# Designing a minibinder against UPF0102 protein FDZ69_08450

Let's begin with a leucine, the very last residue in the chain of our target, the bacterial UPF0102 protein FDZ69_08450. It lies near a helix bearing arginines and glutamines, and our 64-residue minibinder reaches for both. Every structure and outcome here comes from computational prediction, and real binding may differ.

Here is the target: MTEARLSLGRLGEDLAVRHLEQRGFTILARNHRTPVGELDIVARDRSHLLFIEVKTRRSTAFGVPAEAVGARKQRQIVRAAQWYLASRRFPDLQPRFDVIAVIAGRGEPAVTHIANAFGL

Here is the starting binder: QSIGYINAKLFSPETQRALRRAARRGASREELMEMMRQIARDNGMEGVLTDEELREIADFLLSE

Predicted structure:
Amino acid sequence: MTEARLSLGRLGEDLAVRHLEQRGFTILARNHRTPVGELDIVARDRSHLLFIEVKTRRSTAFGVPAEAVGARKQRQIVRAAQWYLASRRFPDLQPRFDVIAVIAGRGEPAVTHIANAFGL
Amino acid sequence: QSIGYINAKLFSPETQRALRRAARRGASREELMEMMRQIARDNGMEGVLTDEELREIADFLLSE
């Protein structure tokens, strides 16, 4: 409770995982490290391999979620996804890059899932 | 599954279809590579794939 800033990212990621599991996605990896960066969540369904960036922030009373991922970070995520795919076989899955924005407020957290947020 | 096939999947399905159409109509390896470079630039992803990786994708598309 007193370490909310340092643990905010972990809370957001846990909420994103719960959101995905409740919707039938399978979690393949969390905090997967590559030589070019980290992938927050890798998940799948029947047709897609999802690379999900989680953006978490504390709510102000009327704060707007920051859903944008900057261009440099987007390129890093695509490259990290390539590294993830290099030694794995998902012949029937189409990669997709999603963002999950989490607002941790005084009430229940708000989770927004943005499919196909960026890519090639 | 070839490395070219795997890396081609990083492009949207729409882009993959456009590249395949170009290959079937006789685009050269170099033309396919330049198409992919332009698509990357248009999406803010310039240089995300190396020339070698682009060549592998083009060779895969031409072998289909």

We compare each new design with the best so far, which we call the working design. Mutations are always in the binder.

## 1. E53Q and A58V

Both positions lie in the binder's fourth helix. E53 forms a salt bridge with target R79 and a hydrogen bond with Q82, while A58 has no steady contact. The pair is predicted to perform far worse than the starting design.

No reliable binding arrangement emerges. Glutamine removes a charge, and valine is less suited to a helix than alanine, but we cannot separate their effects here.

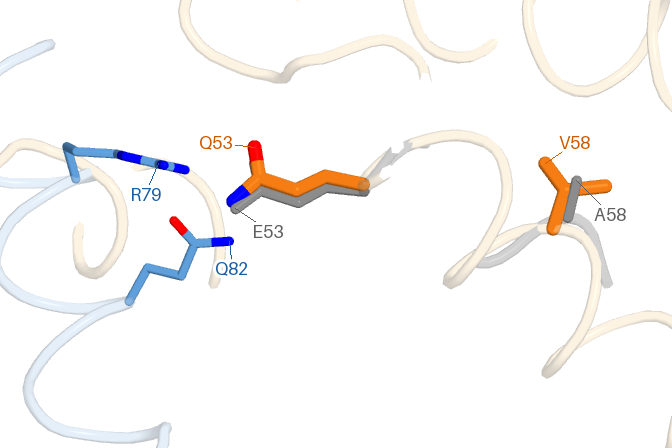
E53Q and A58V are laid onto the earlier pose near target R79 and Q82, with old side chains gray, new ones orange and target residues blue. Throughout, dashed lines are the polar contacts of just the one model drawn; some don't hold up in repeat predictions, and the text doesn't count them.

## 2. P13S and T50Y

P13, in the second helix, rests against target Q94, and T50, in a loop, grazes R79. The predicted verdict is a severely impaired binder.

Again the model cannot place it with confidence. Losing proline's rigidity could matter, as could finding room for a tyrosine.

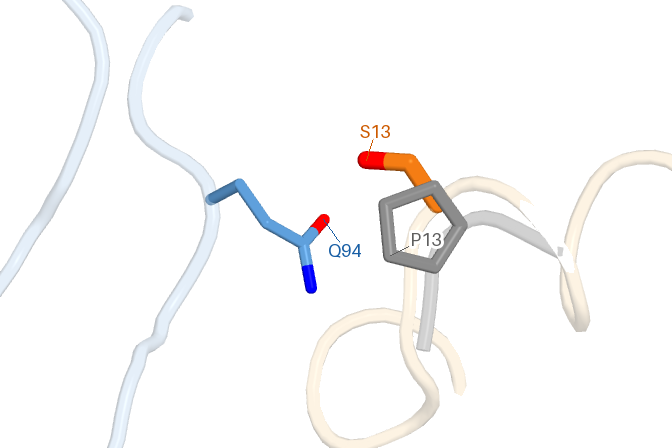
P13S is shown beside target Q94.

## 3. F11K

F11, in the loop after the first helix, lays its ring against target L120, that terminal leucine, while its backbone hydrogen-bonds to Q94. With F11K, the binder is expected to bind far less tightly.

No trustworthy pose appears. Lysine keeps the backbone, so the likely problem is a charge replacing a ring that covers hydrophobic surface.

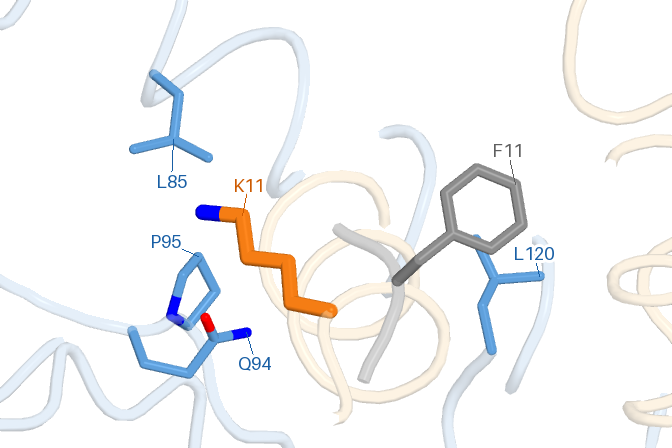
F11K is laid onto the earlier pose among target L85, Q94, P95 and L120.

## 4. I39V

I39, in the third helix, only brushes target L120. Trimming it to valine makes the binder stickier toward the target in the prediction.

Valine's contact is just as faint, and the changes come elsewhere. Binder L49 now meets L120, and K9 gains a hydrogen bond to the backbone of target L93, while S12 loses its backbone bond with L120. Perhaps the smaller side chain lets its neighbors settle differently. We carry I39V forward in the working design.

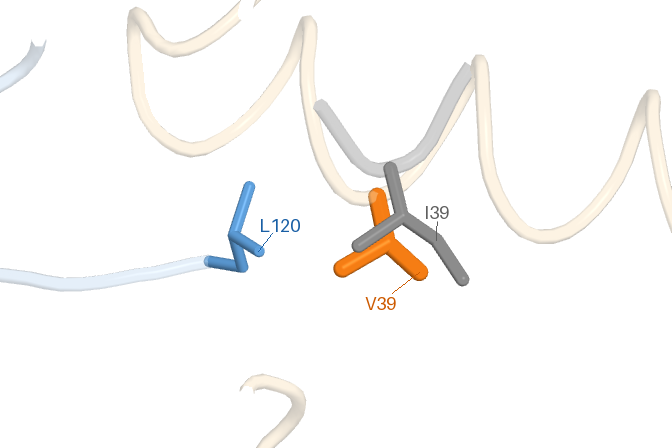
I39V is shown beside target L120.

## 5. L49Y

Now take L49, the loop residue that has just met target L120. The tyrosine variant is predicted to perform far worse than the working design.

Tyrosine lies against target Q82 instead of L120, and binder E53 loses its hydrogen bond to Q82. The large, polar-tipped ring seems to abandon a hydrophobic contact and disturb a polar one.

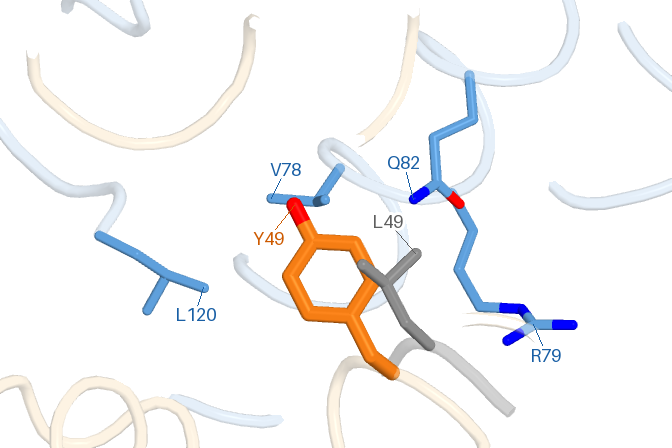
L49Y is shown with target V78, R79, Q82 and L120.

## 6. N43H

N43, in the third helix, also nestles against target L120. For histidine, the computed verdict is a badly weakened binder.

The model finds no convincing placement. A ring may simply be too bulky for the space the small amide occupies.

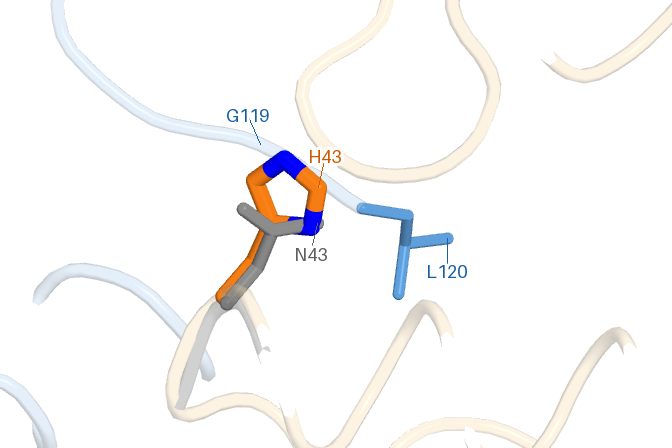
N43H is laid onto the earlier pose beside target G119 and L120.

## 7. K9E and N43H

Here the same histidine comes with a charge reversal in the first helix. K9 hydrogen-bonds to the backbones of target P91 and L93, touches P95, and bonds through its own backbone to Q94. We expect far weaker binding from this pair.

The pose is again unresolved. Glutamate cannot donate hydrogen bonds to backbone carbonyls as lysine does, but N43H alone was already damaging, so we learn little about K9E.

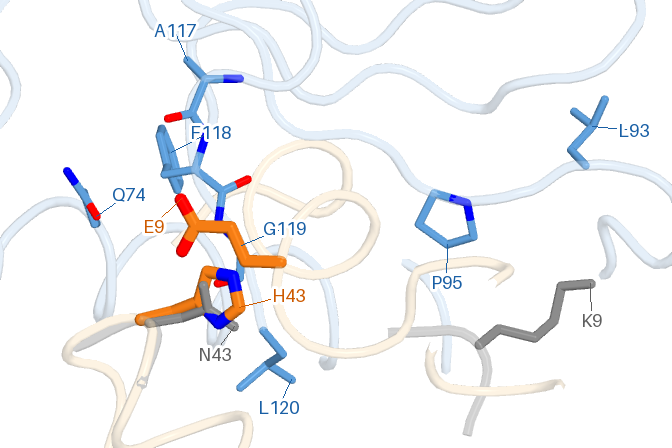
K9E and N43H are laid onto the earlier pose, with target residues including L93, P95, G119 and L120.

## 8. N7K and P13L

N7, in the first helix, both touches and hydrogen-bonds to target Q82, while P13 leans on Q94. Together these mutations leave the modelled binder less sticky.

Leucine keeps the Q94 contact, but lysine hardly reaches Q82, and binder E53 loses its bond there too. That suggests disruption around Q82, although neither mutation is tested alone.

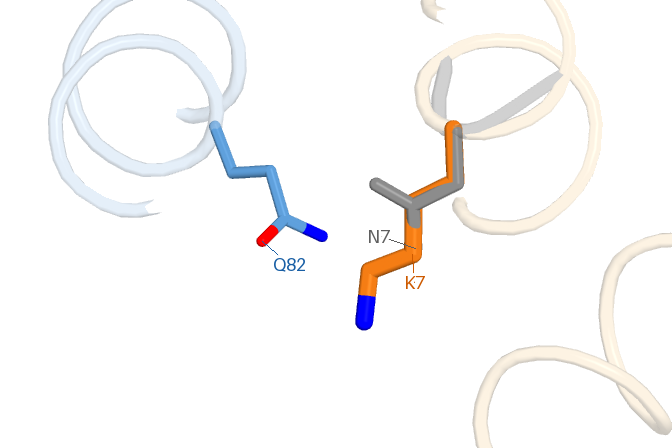
N7K is shown beside target Q82.

## 9. L49A

We return to the leucine against target L120, this time making it smaller. L49A is predicted to fall far below the working design.

Alanine only skims target R79, and binder N43 also loses contact with L120. New contacts from binder K9 to target F90, and from L10 to L85 and P95, apparently cannot compensate. Position 49 seems to need enough hydrophobic bulk to reach L120.

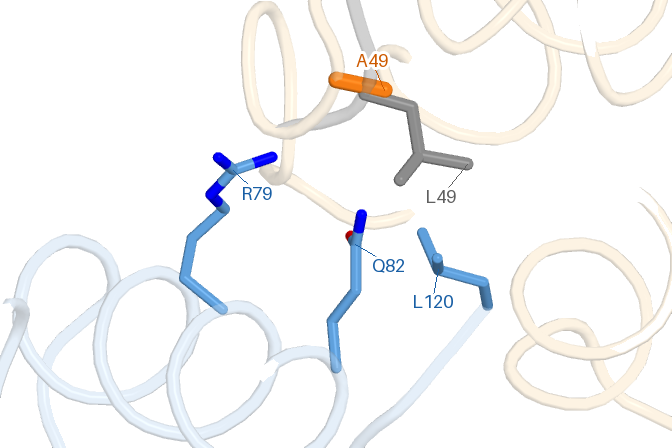
L49A is shown with target R79, Q82 and L120.

## 10. G44A

In the working design, the loop residue G44 makes only glancing contact with target R75. The predicted verdict on alanine is an equivalent binder.

Its backbone hydrogen-bonds to R75, as glycine's did at the start. The methyl group seems tolerated without adding much, and we keep glycine.

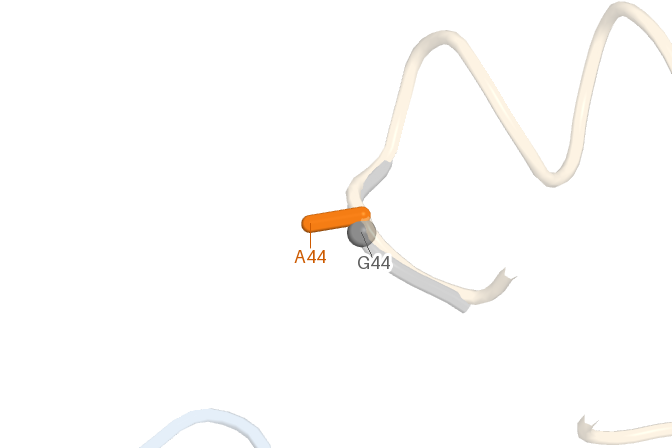
G44A is shown with no target residue close enough to be drawn.

## 11. E53Q

Now E53Q appears alone, removing the charge that pairs with target R79 from the residue that also bonds to Q82. The binder is expected to bind about as tightly as before.

Yet the salt bridge goes, and glutamine only grazes Q82. Binder N7 also loses its hold on Q82, and V48 its backbone bond to R79. The contacts do not explain the unchanged outcome. Suspicion in design 1 now shifts toward A58V or the combination, though that design lacked I39V. We keep glutamate.

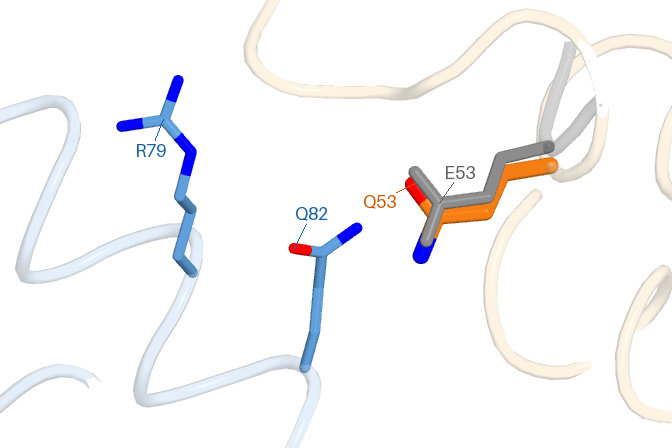
E53Q is shown with target R79 and Q82.

## 12. E53W

At the same position, facing target R79 and Q82, we now have tryptophan. The prediction makes this binder far less sticky.

No dependable pose is found. Since neutral glutamine was tolerated, the likelier cause is a large ring crowding a polar spot.

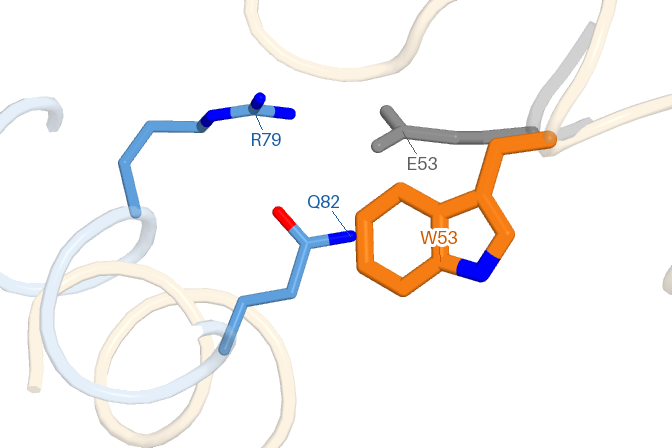
E53W is laid onto the earlier pose beside target R79 and Q82.

## 13. I6A

I6, in the first helix, sits against target L85. The alanine variant performs on par with the working design in the prediction.

Alanine makes no steady contact, so isoleucine's touch on L85 probably contributes little. The working design stays as it is.

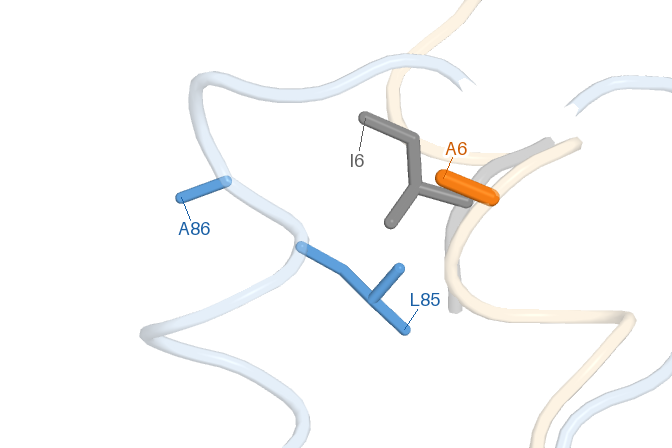
I6A is shown near target L85 and A86.

## 14. I6L and R29E

Next, that isoleucine against target L85 becomes leucine, while R29, in the third helix and without steady target contact, reverses its charge. The computed verdict is an improved binder.

L6 reaches target R88 and P91, and binder L10 takes up contact with L85, although K9 loses its bond to L93. E29 still has no steady contact. Leucine's shape may suit this loop, but the charge change could act indirectly, so the credit belongs to the pair. Both join I39V in the working design.

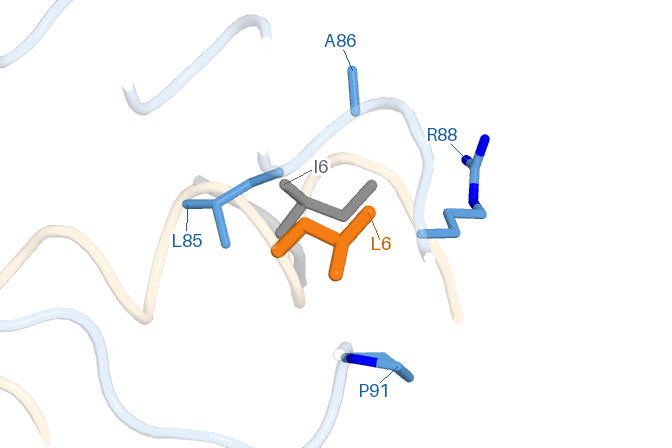
I6L is shown with target L85, A86, R88 and P91.

## 15. L6I and T15N

L6, now against target R88 and P91, reverts to isoleucine, and T15, in the second helix with no steady contact, becomes asparagine. Predicted binding is far weaker.

The model settles on no clear arrangement. Earlier designs accommodated isoleucine, which casts suspicion on T15N, perhaps through asparagine's poor fit in helices. Neither mutation is isolated, though.

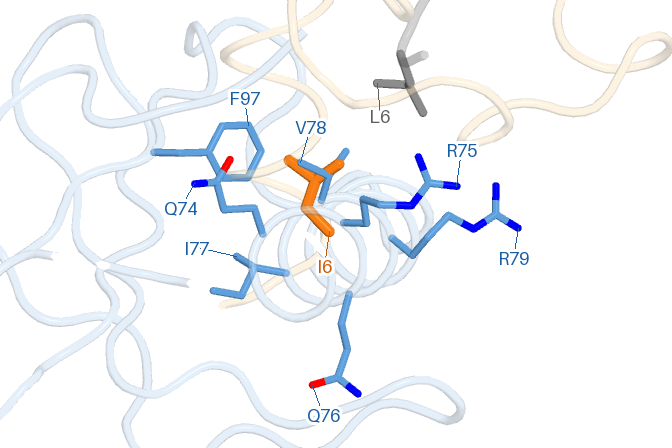
L6I is laid onto the earlier pose, with target residues including Q74, R75, V78, R79 and F97.

## 16. F11Y and T15N

T15N now accompanies a hydroxyl added to F11, which touches target L120 and bonds through its backbone to Q94. This variant is predicted to be far less sticky.

Its placement, too, is uncertain. The hydroxyl may be unwelcome in hydrophobic surroundings, but this design shares T15N with the previous one, so we cannot single out tyrosine.

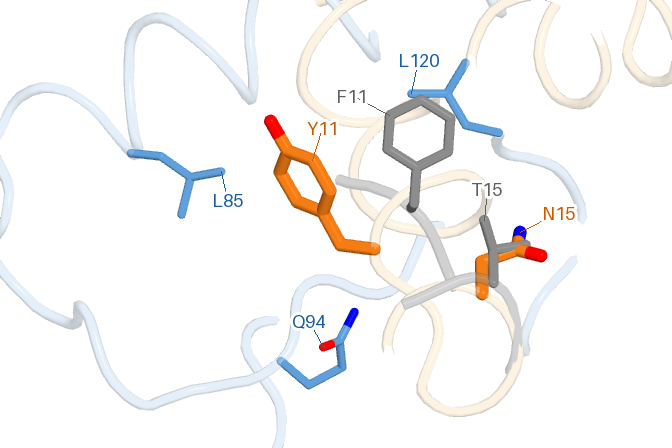
F11Y and T15N are laid onto the earlier pose, with target L85, Q94 and L120.

## 17. Q1E and L49F

Q1, at the binder's tip, touches target P91 and hydrogen-bonds through its backbone to R88, while L49 rests on L120. The pair is predicted to perform about as well as the working design.

E1 keeps P91 and shifts its backbone bond to R89. F49 touches both Q82 and L120. Binder V39 now meets L120, and T15 and K9 bond to the backbones of L120 and L93, respectively. Unlike tyrosine, phenylalanine retains L120, hinting that the hydroxyl was the trouble in design 5, though other residues differ too. Neither mutation is carried forward.

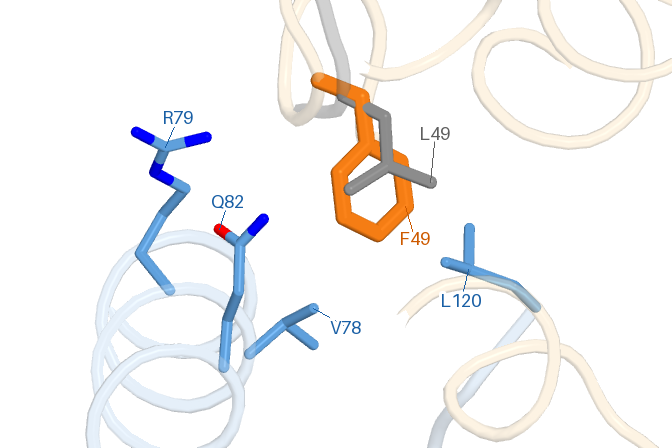
L49F is shown with target V78, R79, Q82 and L120.

## What this target wants

The best overall is design 14, carrying I6L, R29E and I39V. It has a confidently modelled interface and is predicted to bind far better than the starting design.

Here is its sequence: QSIGYLNAKLFSPETQRALRRAARRGASEEELMEMMRQVARDNGMEGVLTDEELREIADFLLSE

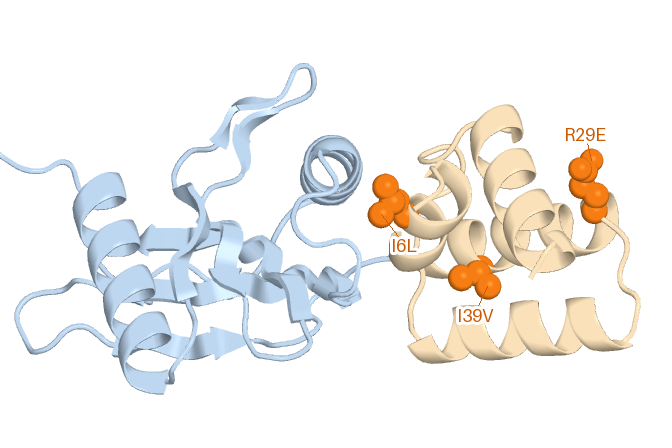
The final complex shows the target in pale blue and the binder in pale orange, with side chains that differ from the start as orange spheres.

Above all, the predictions favor a close, largely hydrophobic fit around target L120. That means phenylalanine at binder position 11, leucine or perhaps phenylalanine at 49, a compact asparagine at 43, and valine over isoleucine at 39. M45 and V48, never mutated here, extend this surface over target R75 and V78.

Along the target's loop and strand from R88 to P95, the favored design uses Y5, L6 and K9, with L6 supported only in company with E29. Target Q94 takes hydrogen bonds from binder Q16 and the backbones of K9 and F11, while L10 covers target L85. Facing target Q82 and R79, the predictions favor modest polar side chains: asparagine at 7, and glutamate or glutamine at 53.

They disfavor lysine at 11, histidine at 43, alanine or tyrosine at 49, and tryptophan at 53. Treat A58V and T15N with caution too: neither position touched the target steadily before mutation, yet every combination containing either was predicted to bind far worse.